The target was a bacterial DUF3892 domain-containing protein.

Target sequence: MTTTHQVTCHTPDNNDADRRIQGLGGPDGGGWYQPLDYLIAGIESGAYKLWTVSPDGKSVWIVVAQRPNGRKYLKTDPDGVEPNNLLALRRCQ

Starting nanobody, numbered sequentially along the chain: QLQLVESGGGLVQAGGSMRLSCAASRNIIKSSPGWHRQAPGKQRELVAKIDFLTADYADSVKGRFTISRDNTKNTVYLQMNSLKVEDTAVYYCAATPYDTGETYWGQGTQVTVSS

The two are predicted to dock like this:
């Protein structure tokens, strides 16, 4: 059974231009945070789906994307190449 | 540095219950928490851990022990029910920050289950 969880915050990775994001967090279970690689593995295995609210107020799915060099990262489905909707989230504590 | 302090241990009769607490010196939401135990003459073994929003347990404690966390209090708990003499051990709180992978340990709290 696949669970779904809202993402409400991010931690940036300003030193990794392929990823841009170090990890994501959300409110379920009294608060959670996971690094990007862990989240990529969970989404790809089907263990869960993640979503967020974009700046225009719409609920959007978070998907695994891949840079031309093969490195994986996360973005929202309506994002272009860069994960702008995730970068717009507040920073995790 | 992250400091972890366990409490709640002591002497309990077999079949009884006990709740362990682990207070962290700072927010540990970006860490993977767990409980381990070490009985005399044995190696330290994992008892329970929280991975994302799921808990994993050693087979010997499944259905009897429950790990939980309260991130607003920087605290991790272990509820132990239906205790057995073989649960006698020093119980250690652990937390592993995701960014370093370096596990921090508490000093331990003794749990003694008498028959």
């Amino acid at each position: 059974m696949t669970t779904t969880h809202q993402v409400t915050c991010h931690t940036p990775d300003n030193n990794d231009a392929d990823r841009r994001i170090q990890g994501l967090g959300g409110p379920d279970g009294g608060g959670w945070y996971q690094p990007l690689d862990y989240l990529i593995a969970g989404i790809e295995s089907g263990a869960y789906k993640l979503w967020t609210v974009s700046p225009d107020g719409k609920s959007v799915w978070i998907v695994v994307a891949q840079r031309p060099n093969g490195r994986k990262y996360l973005k929202t489905d309506p994002d272009g190449v860069e994960p702008n909707n995730l970068l717009a989230l507040r920073r995790c504590q | 540095q992250l400091q972890l302090v366990e409490s709640g241990g002591g002497l309990v009769q077999a079949g009884g219950s006990m709740r362990l607490s682990c207070a962290a010196s700072r927010n540990i939401i970006k860490s993977s928490p767990g409980w381990h135990r070490q009985a005399p003459g044995k190696q330290r073994e994992l008892v329970a851990k929280i991975d994302f929003l799921t808990a994993d347990y050693a087979d010997s404690v499944k259905g009897r022990f429950t790990i939980s966390r309260d991130n607003t209090k920087n605290t991790v708990y272990l509820q132990m029910n239906s205790l057995k003499v073989e649960d006698t051990a020093v119980y250690y709180c652990a937390a592993t920050p995701y960014d370093t992978g370096e596990t921090y340990w508490g000093q331990g709290t003794q749990v003694t289950v008498s028959s």

All structures and changes in binding were predicted by computation, and none was measured in the laboratory.

## Trial 1: I29L and F52W

Due to I29L and F52W, the predicted interaction was weaker than in the starting design. Binder I29 in CDR1 had rested against target G31 and W32, and binder F52 in CDR2 against target H5, W32, Q34 and Y48. Both swaps kept hydrophobic character while changing shape, but the variant could not be placed reliably.

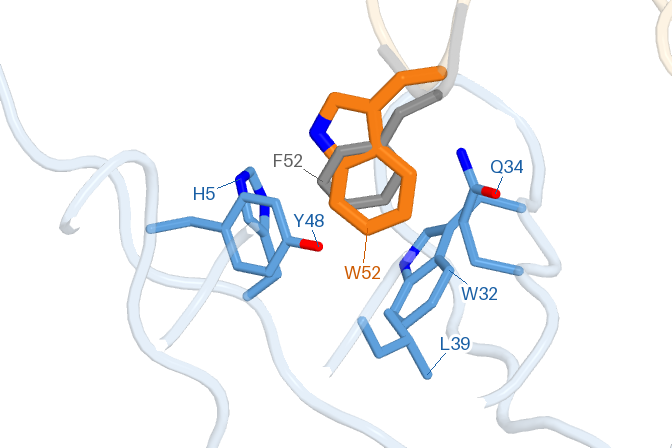
F52W near target H5, W32, Q34 and Y48, with the old side chain gray, the new one orange and target residues blue. Throughout, dashed lines are the polar contacts of just the one model drawn; a bond that most other predictions lack is treated as absent in the text.

## Trial 2: I29Y and K30W

As a result of I29Y and K30W, predicted affinity decreased. Binder I29 and K30 had together covered target G31, W32 and Y33. Adjacent aromatic rings may have been hard to fit there, although no dependable pose was available to show this.

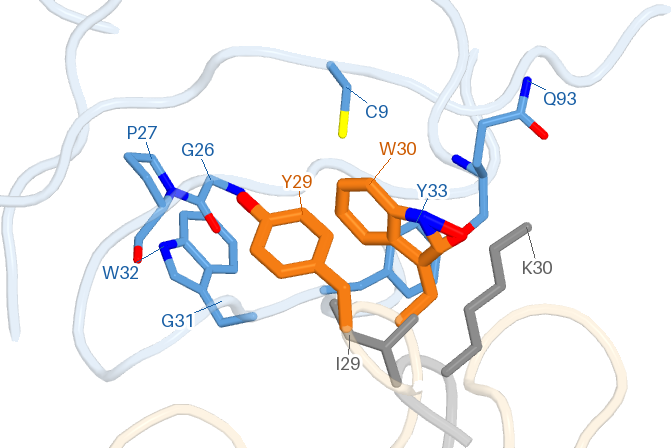
I29Y and K30W near target G31, W32 and Y33.

## Trial 3: K30V and F52H

The effect of K30V and F52H on modelled binding was strongly negative. Valine shortened the side chain that had lain on target Y33, and histidine made the ring beside target W32 and Y48 more polar. Hydrophobic contact may have been lost, but the new arrangement was uncertain.

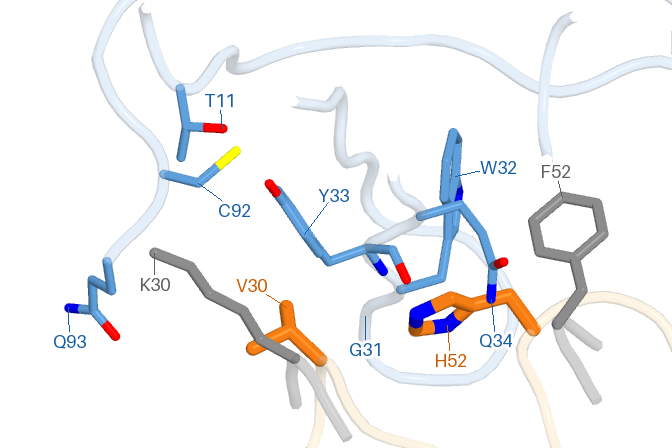
K30V and F52H overlaid on the earlier pose, near target W32, Y33 and Q34.

## Trial 4: K30Y and L53F

Due to K30Y and L53F, the computed interaction was undermined. Rings replaced the binder's flexible lysine at target Y33 and its leucine at target H5, D28 and W32. Without a trustworthy pose, the contacts could not explain the loss.

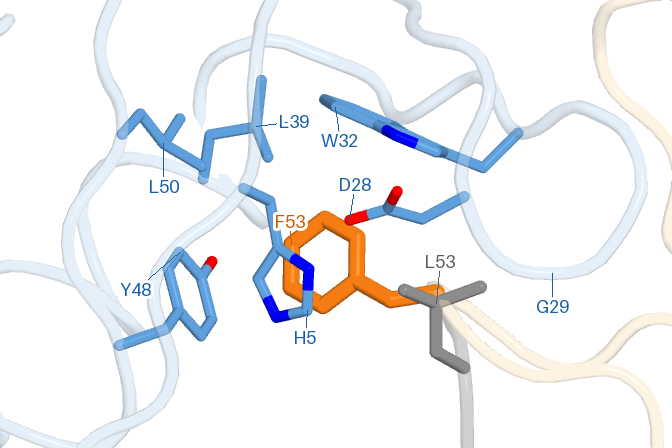
L53F near target H5, D28, W32 and Y48.

## Trial 5: K30N and D51Y

As a result of K30N and D51Y, expected affinity fell. Asparagine offered less aliphatic surface to target Y33, while a bulky tyrosine replaced binder D51, which had only grazed target Y38. Where the new side chains settled was unclear.

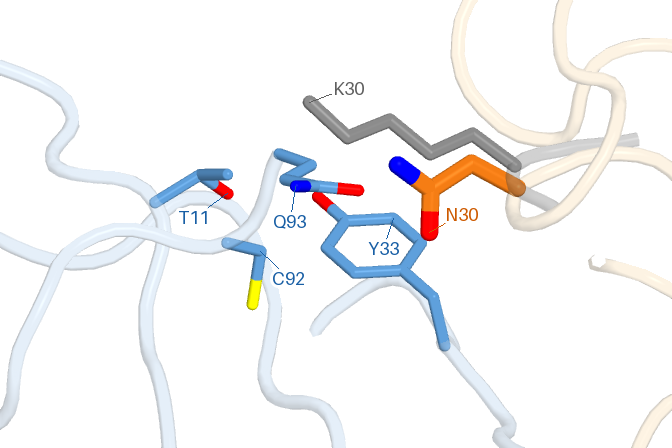
K30N overlaid on the earlier pose, near target T11, Y33, C92 and Q93.

## Trial 6: I29M and K30A

The effect of I29M and K30A on predicted binding was negative. Methionine added flexibility beside target G31 and W32, and alanine removed most of the side chain that had met target Y33. Looser packing was plausible, though the complex was poorly defined.

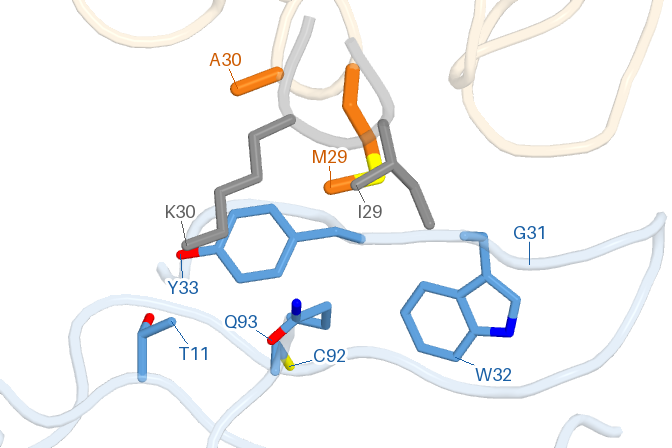
I29M and K30A near target G31, W32 and Y33.

## Trial 7: K30F and F52K

Due to K30F and F52K, the modelled interaction weakened, leaving no reliable pose. The swaps removed a positive charge beside target Y33 and introduced one where binder F52 had met target W32 and Y48. Partly burying that charge may have been costly.

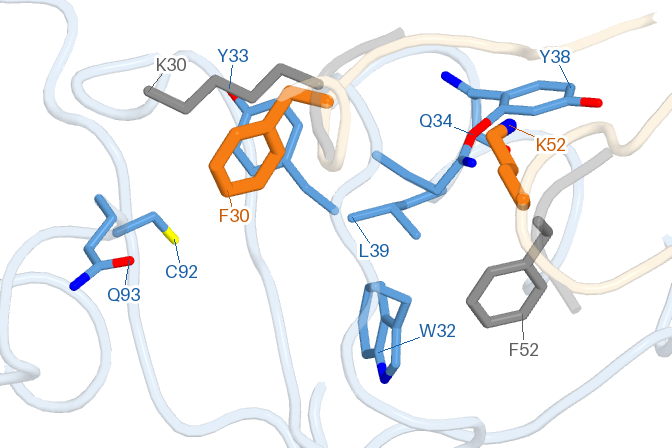
K30F and F52K overlaid on the earlier pose, near target W32, Y33 and Q34.

## Trial 8: F52M and Y98F

As a result of F52M and Y98F, computed affinity declined. Binder Y98 in CDR3 had lain against target Y33 and P35 and hydrogen-bonded to target Q34. The swaps removed its hydroxyl and the ring at binder position 52, and the resulting contacts were unresolved. The starting nanobody remained the best design so far.

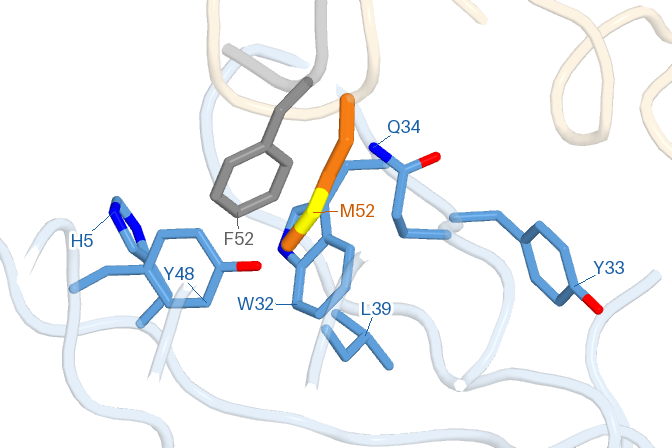
F52M near target H5, W32, Q34 and Y48.

## Trial 9: K30R and D51M

The effect of K30R and D51M on predicted binding was positive, and both were carried forward. Binder R30 kept the contact with target Y33 and added hydrogen bonds to the backbone of target C92 and Q93. Arginine probably suited this site because it combines a long stem with a broad hydrogen-bonding tip. Binder M51 found no stable partner, whereas the aspartate had brushed target Y38. Binder framework residue N71 gained a hydrogen bond to the backbone of target G30.

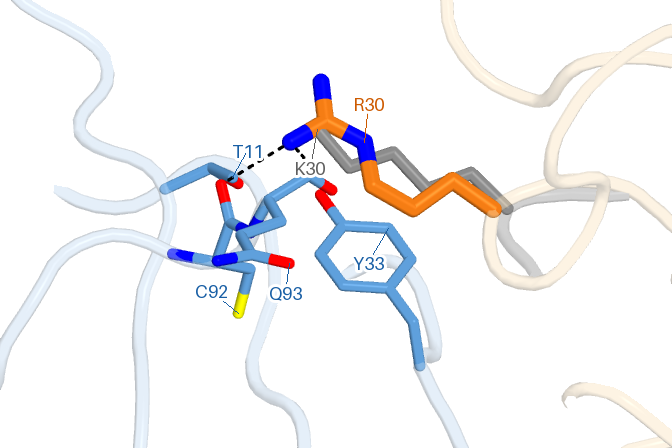
K30R near target T11, Y33, C92 and Q93.

## Trial 10: F52G and D99F

Due to F52G and D99F, the modelled interaction was reinforced, and both were kept. Glycine gave up the ring's packing and only skimmed target Y33 and Q34. In CDR3, binder F99 lay against target Q22, Y33 and P35, where aspartate had made no lasting contact.

Binder L53 traded target D28 for Y48, and its backbone hydrogen-bonded to target Q34. Binder Y98 exchanged its bond to target Q34 for one to the backbone of target Y33, while binder N71 lost its bond to target G30. Glycine may have let CDR2 settle closer as phenylalanine added hydrophobic surface, but their contributions were not separated.

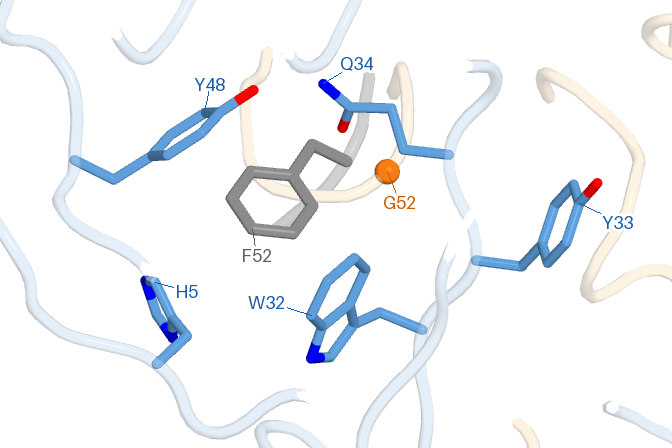
F52G near target H5, W32, Y33, Q34 and Y48.

## Trial 11: S32T and T54V

As a result of S32T and T54V, predicted affinity increased, and both were retained. Binder T32 lightly touched target Y38, where serine had no consistent partner. Binder V54 rested on target Y48 as threonine had, perhaps suiting the ring better with a methyl in place of a hydroxyl. Binder L53 and Y98 also gained packing against target Q34.

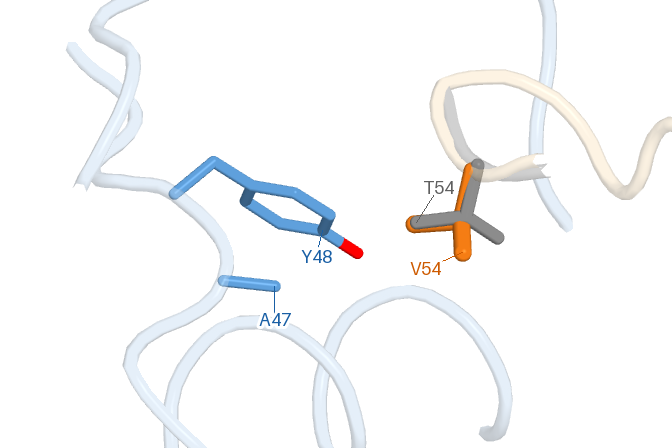
T54V near target A47 and Y48.

## Trial 12: G52S and V54F

The effect of G52S and V54F on computed binding was strongly negative, and neither was kept. Binder S52 engaged more than glycine had, contacting target W32 and hydrogen-bonding to the target Y33 backbone and, through its own backbone, to target Q34. Binder F54, however, only grazed target Q34 and Y48. Losing valine's packing on target Y48 may have outweighed the added bonds.

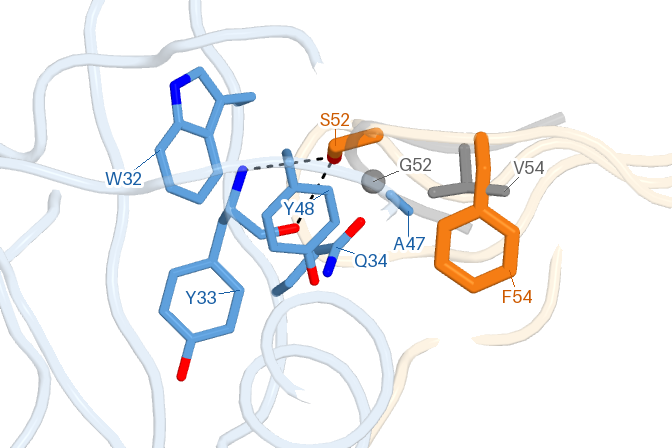
G52S and V54F near target W32, Y33, Q34 and Y48.

## Trial 13: P33L and D56T

Due to P33L and D56T, the predicted interaction strengthened, making this the best design so far. Neither position, in CDR1 and CDR2 respectively, held a steady target contact before or after, which suggested an indirect effect on loop shape. Binder framework residues R69 and N71 gained hydrogen bonds to the backbone of target G31 and G30, respectively, while binder L53 and Y98 lost their packing against target Q34.

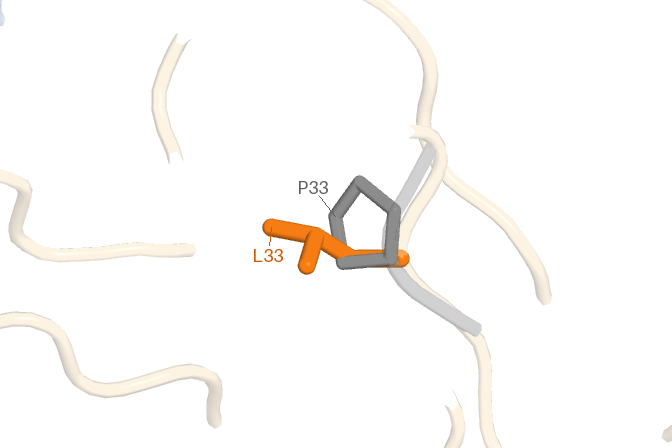
P33L, with no target residue close enough to be drawn.

## Trial 14: G52D and L53Y

As a result of G52D and L53Y, expected affinity dropped sharply, and both were discarded. Binder G52 had skimmed target W32, Y33 and Q34, while binder L53 nestled against target H5, W32 and Y48. Added charge and bulk may have disrupted this fit, though the variant could not be positioned with confidence.

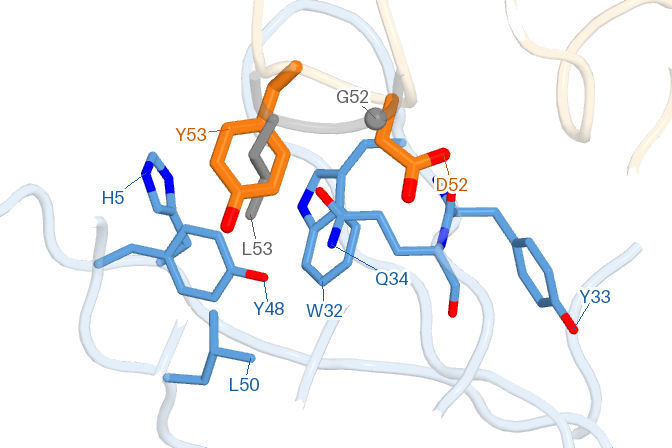
G52D and L53Y overlaid on the earlier pose, near target H5, W32, Q34 and Y48.

## Trial 15: G52F and T56D

The effect of G52F and T56D, both returns to starting residues, on modelled binding was strongly negative, and neither was retained. Binder F52 now lay against target D28, G29 and W32, while binder position 56 still lacked a stable contact. Binder M51 and L53 gained packing on target Q34, but the framework bonds gained in trial 13 were lost, suggesting a shifted pose.

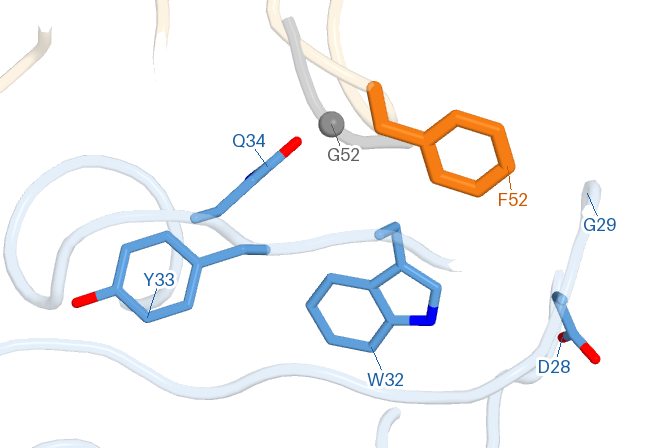
G52F near target D28, G29 and W32.

## Trial 16: M51D and Y98H

Due to M51D and Y98H, the computed interaction was severely undermined, and both were dropped. Binder M51 had by then come to rest on target Y38, and binder Y98 both covered target Y33 and P35 and bonded to the target Y33 backbone. Shorter, more polar residues may have failed to preserve these contacts, but no clear pose emerged.

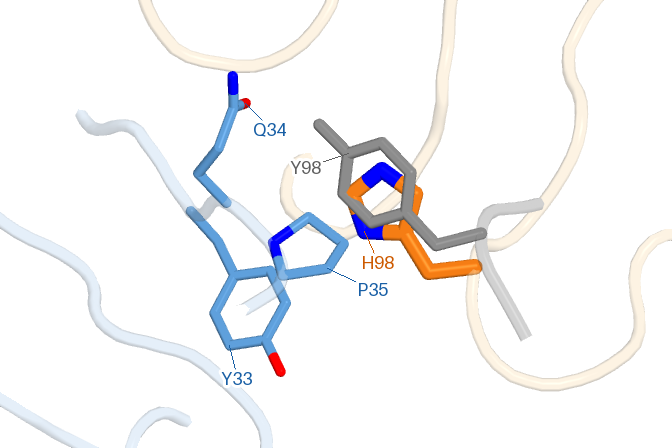
Y98H near target Y33, Q34 and P35.

## Trial 17: I29P and G52Y

As a result of I29P and G52Y, predicted affinity fell steeply, and neither was kept. Proline lost isoleucine's contact with target G31 and W32. Binder Y52 packed against target W32 and Y33, and its backbone bonded to target Q34, yet the framework bonds from trial 13 again disappeared. The local gain apparently did not offset these losses.

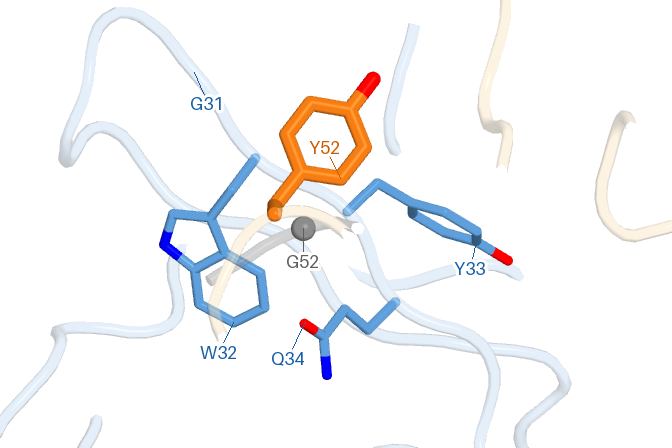
G52Y near target G31, W32, Y33 and Q34.

## Final design and target preferences

The best design overall came from trial 13 and carried K30R, S32T, P33L, D51M, F52G, T54V, D56T and D99F. Its predicted binding was far better than at the start, with moderate confidence in the modelled interface.

Final sequence: QLQLVESGGGLVQAGGSMRLSCAASRNIIRSTLGWHRQAPGKQRELVAKIMGLVATYADSVKGRFTISRDNTKNTVYLQMNSLKVEDTAVYYCAATPYFTGETYWGQGTQVTVSS

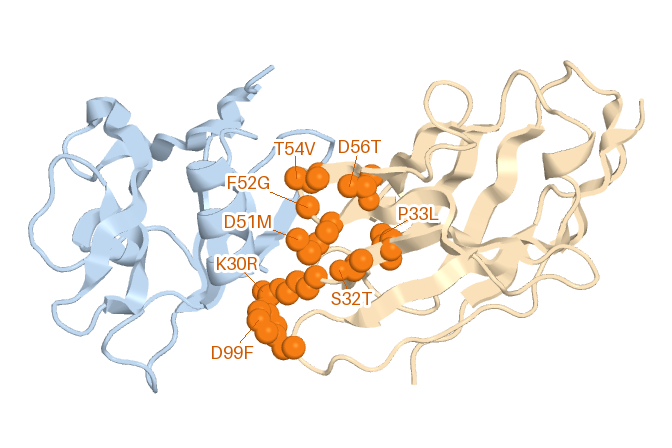
The final complex, with the target pale blue, the binder pale orange and side chains that differ from the start as orange spheres.

Because swaps came in pairs, preferences at single positions remained inferences. The predictions favored a binder that covered target W32, Y33, P35 and Y48 with nonpolar surface while hydrogen-bonding to exposed target backbone. In CDR1, this meant a branched I29 on target G31 and W32, and a long donor, R30, reaching past target Y33 to C92 and Q93. In CDR2, it meant nonaromatic hydrophobic residues: M51 on target Y38, L53 on target H5, W32 and Y48, and V54 on target Y48. In CDR3, aromatic Y98 and F99 covered target Y33 and P35, while binder R69 and N71 bonded to the backbone of target G30 and G31.

The predictions disfavored replacing binder I29, placing short or aromatic residues at binder position 30, putting rings at 53 or 54, and giving up tyrosine at 98. Once glycine occupied binder position 52, every variant that restored a side chain there fared far worse, even when it added contacts.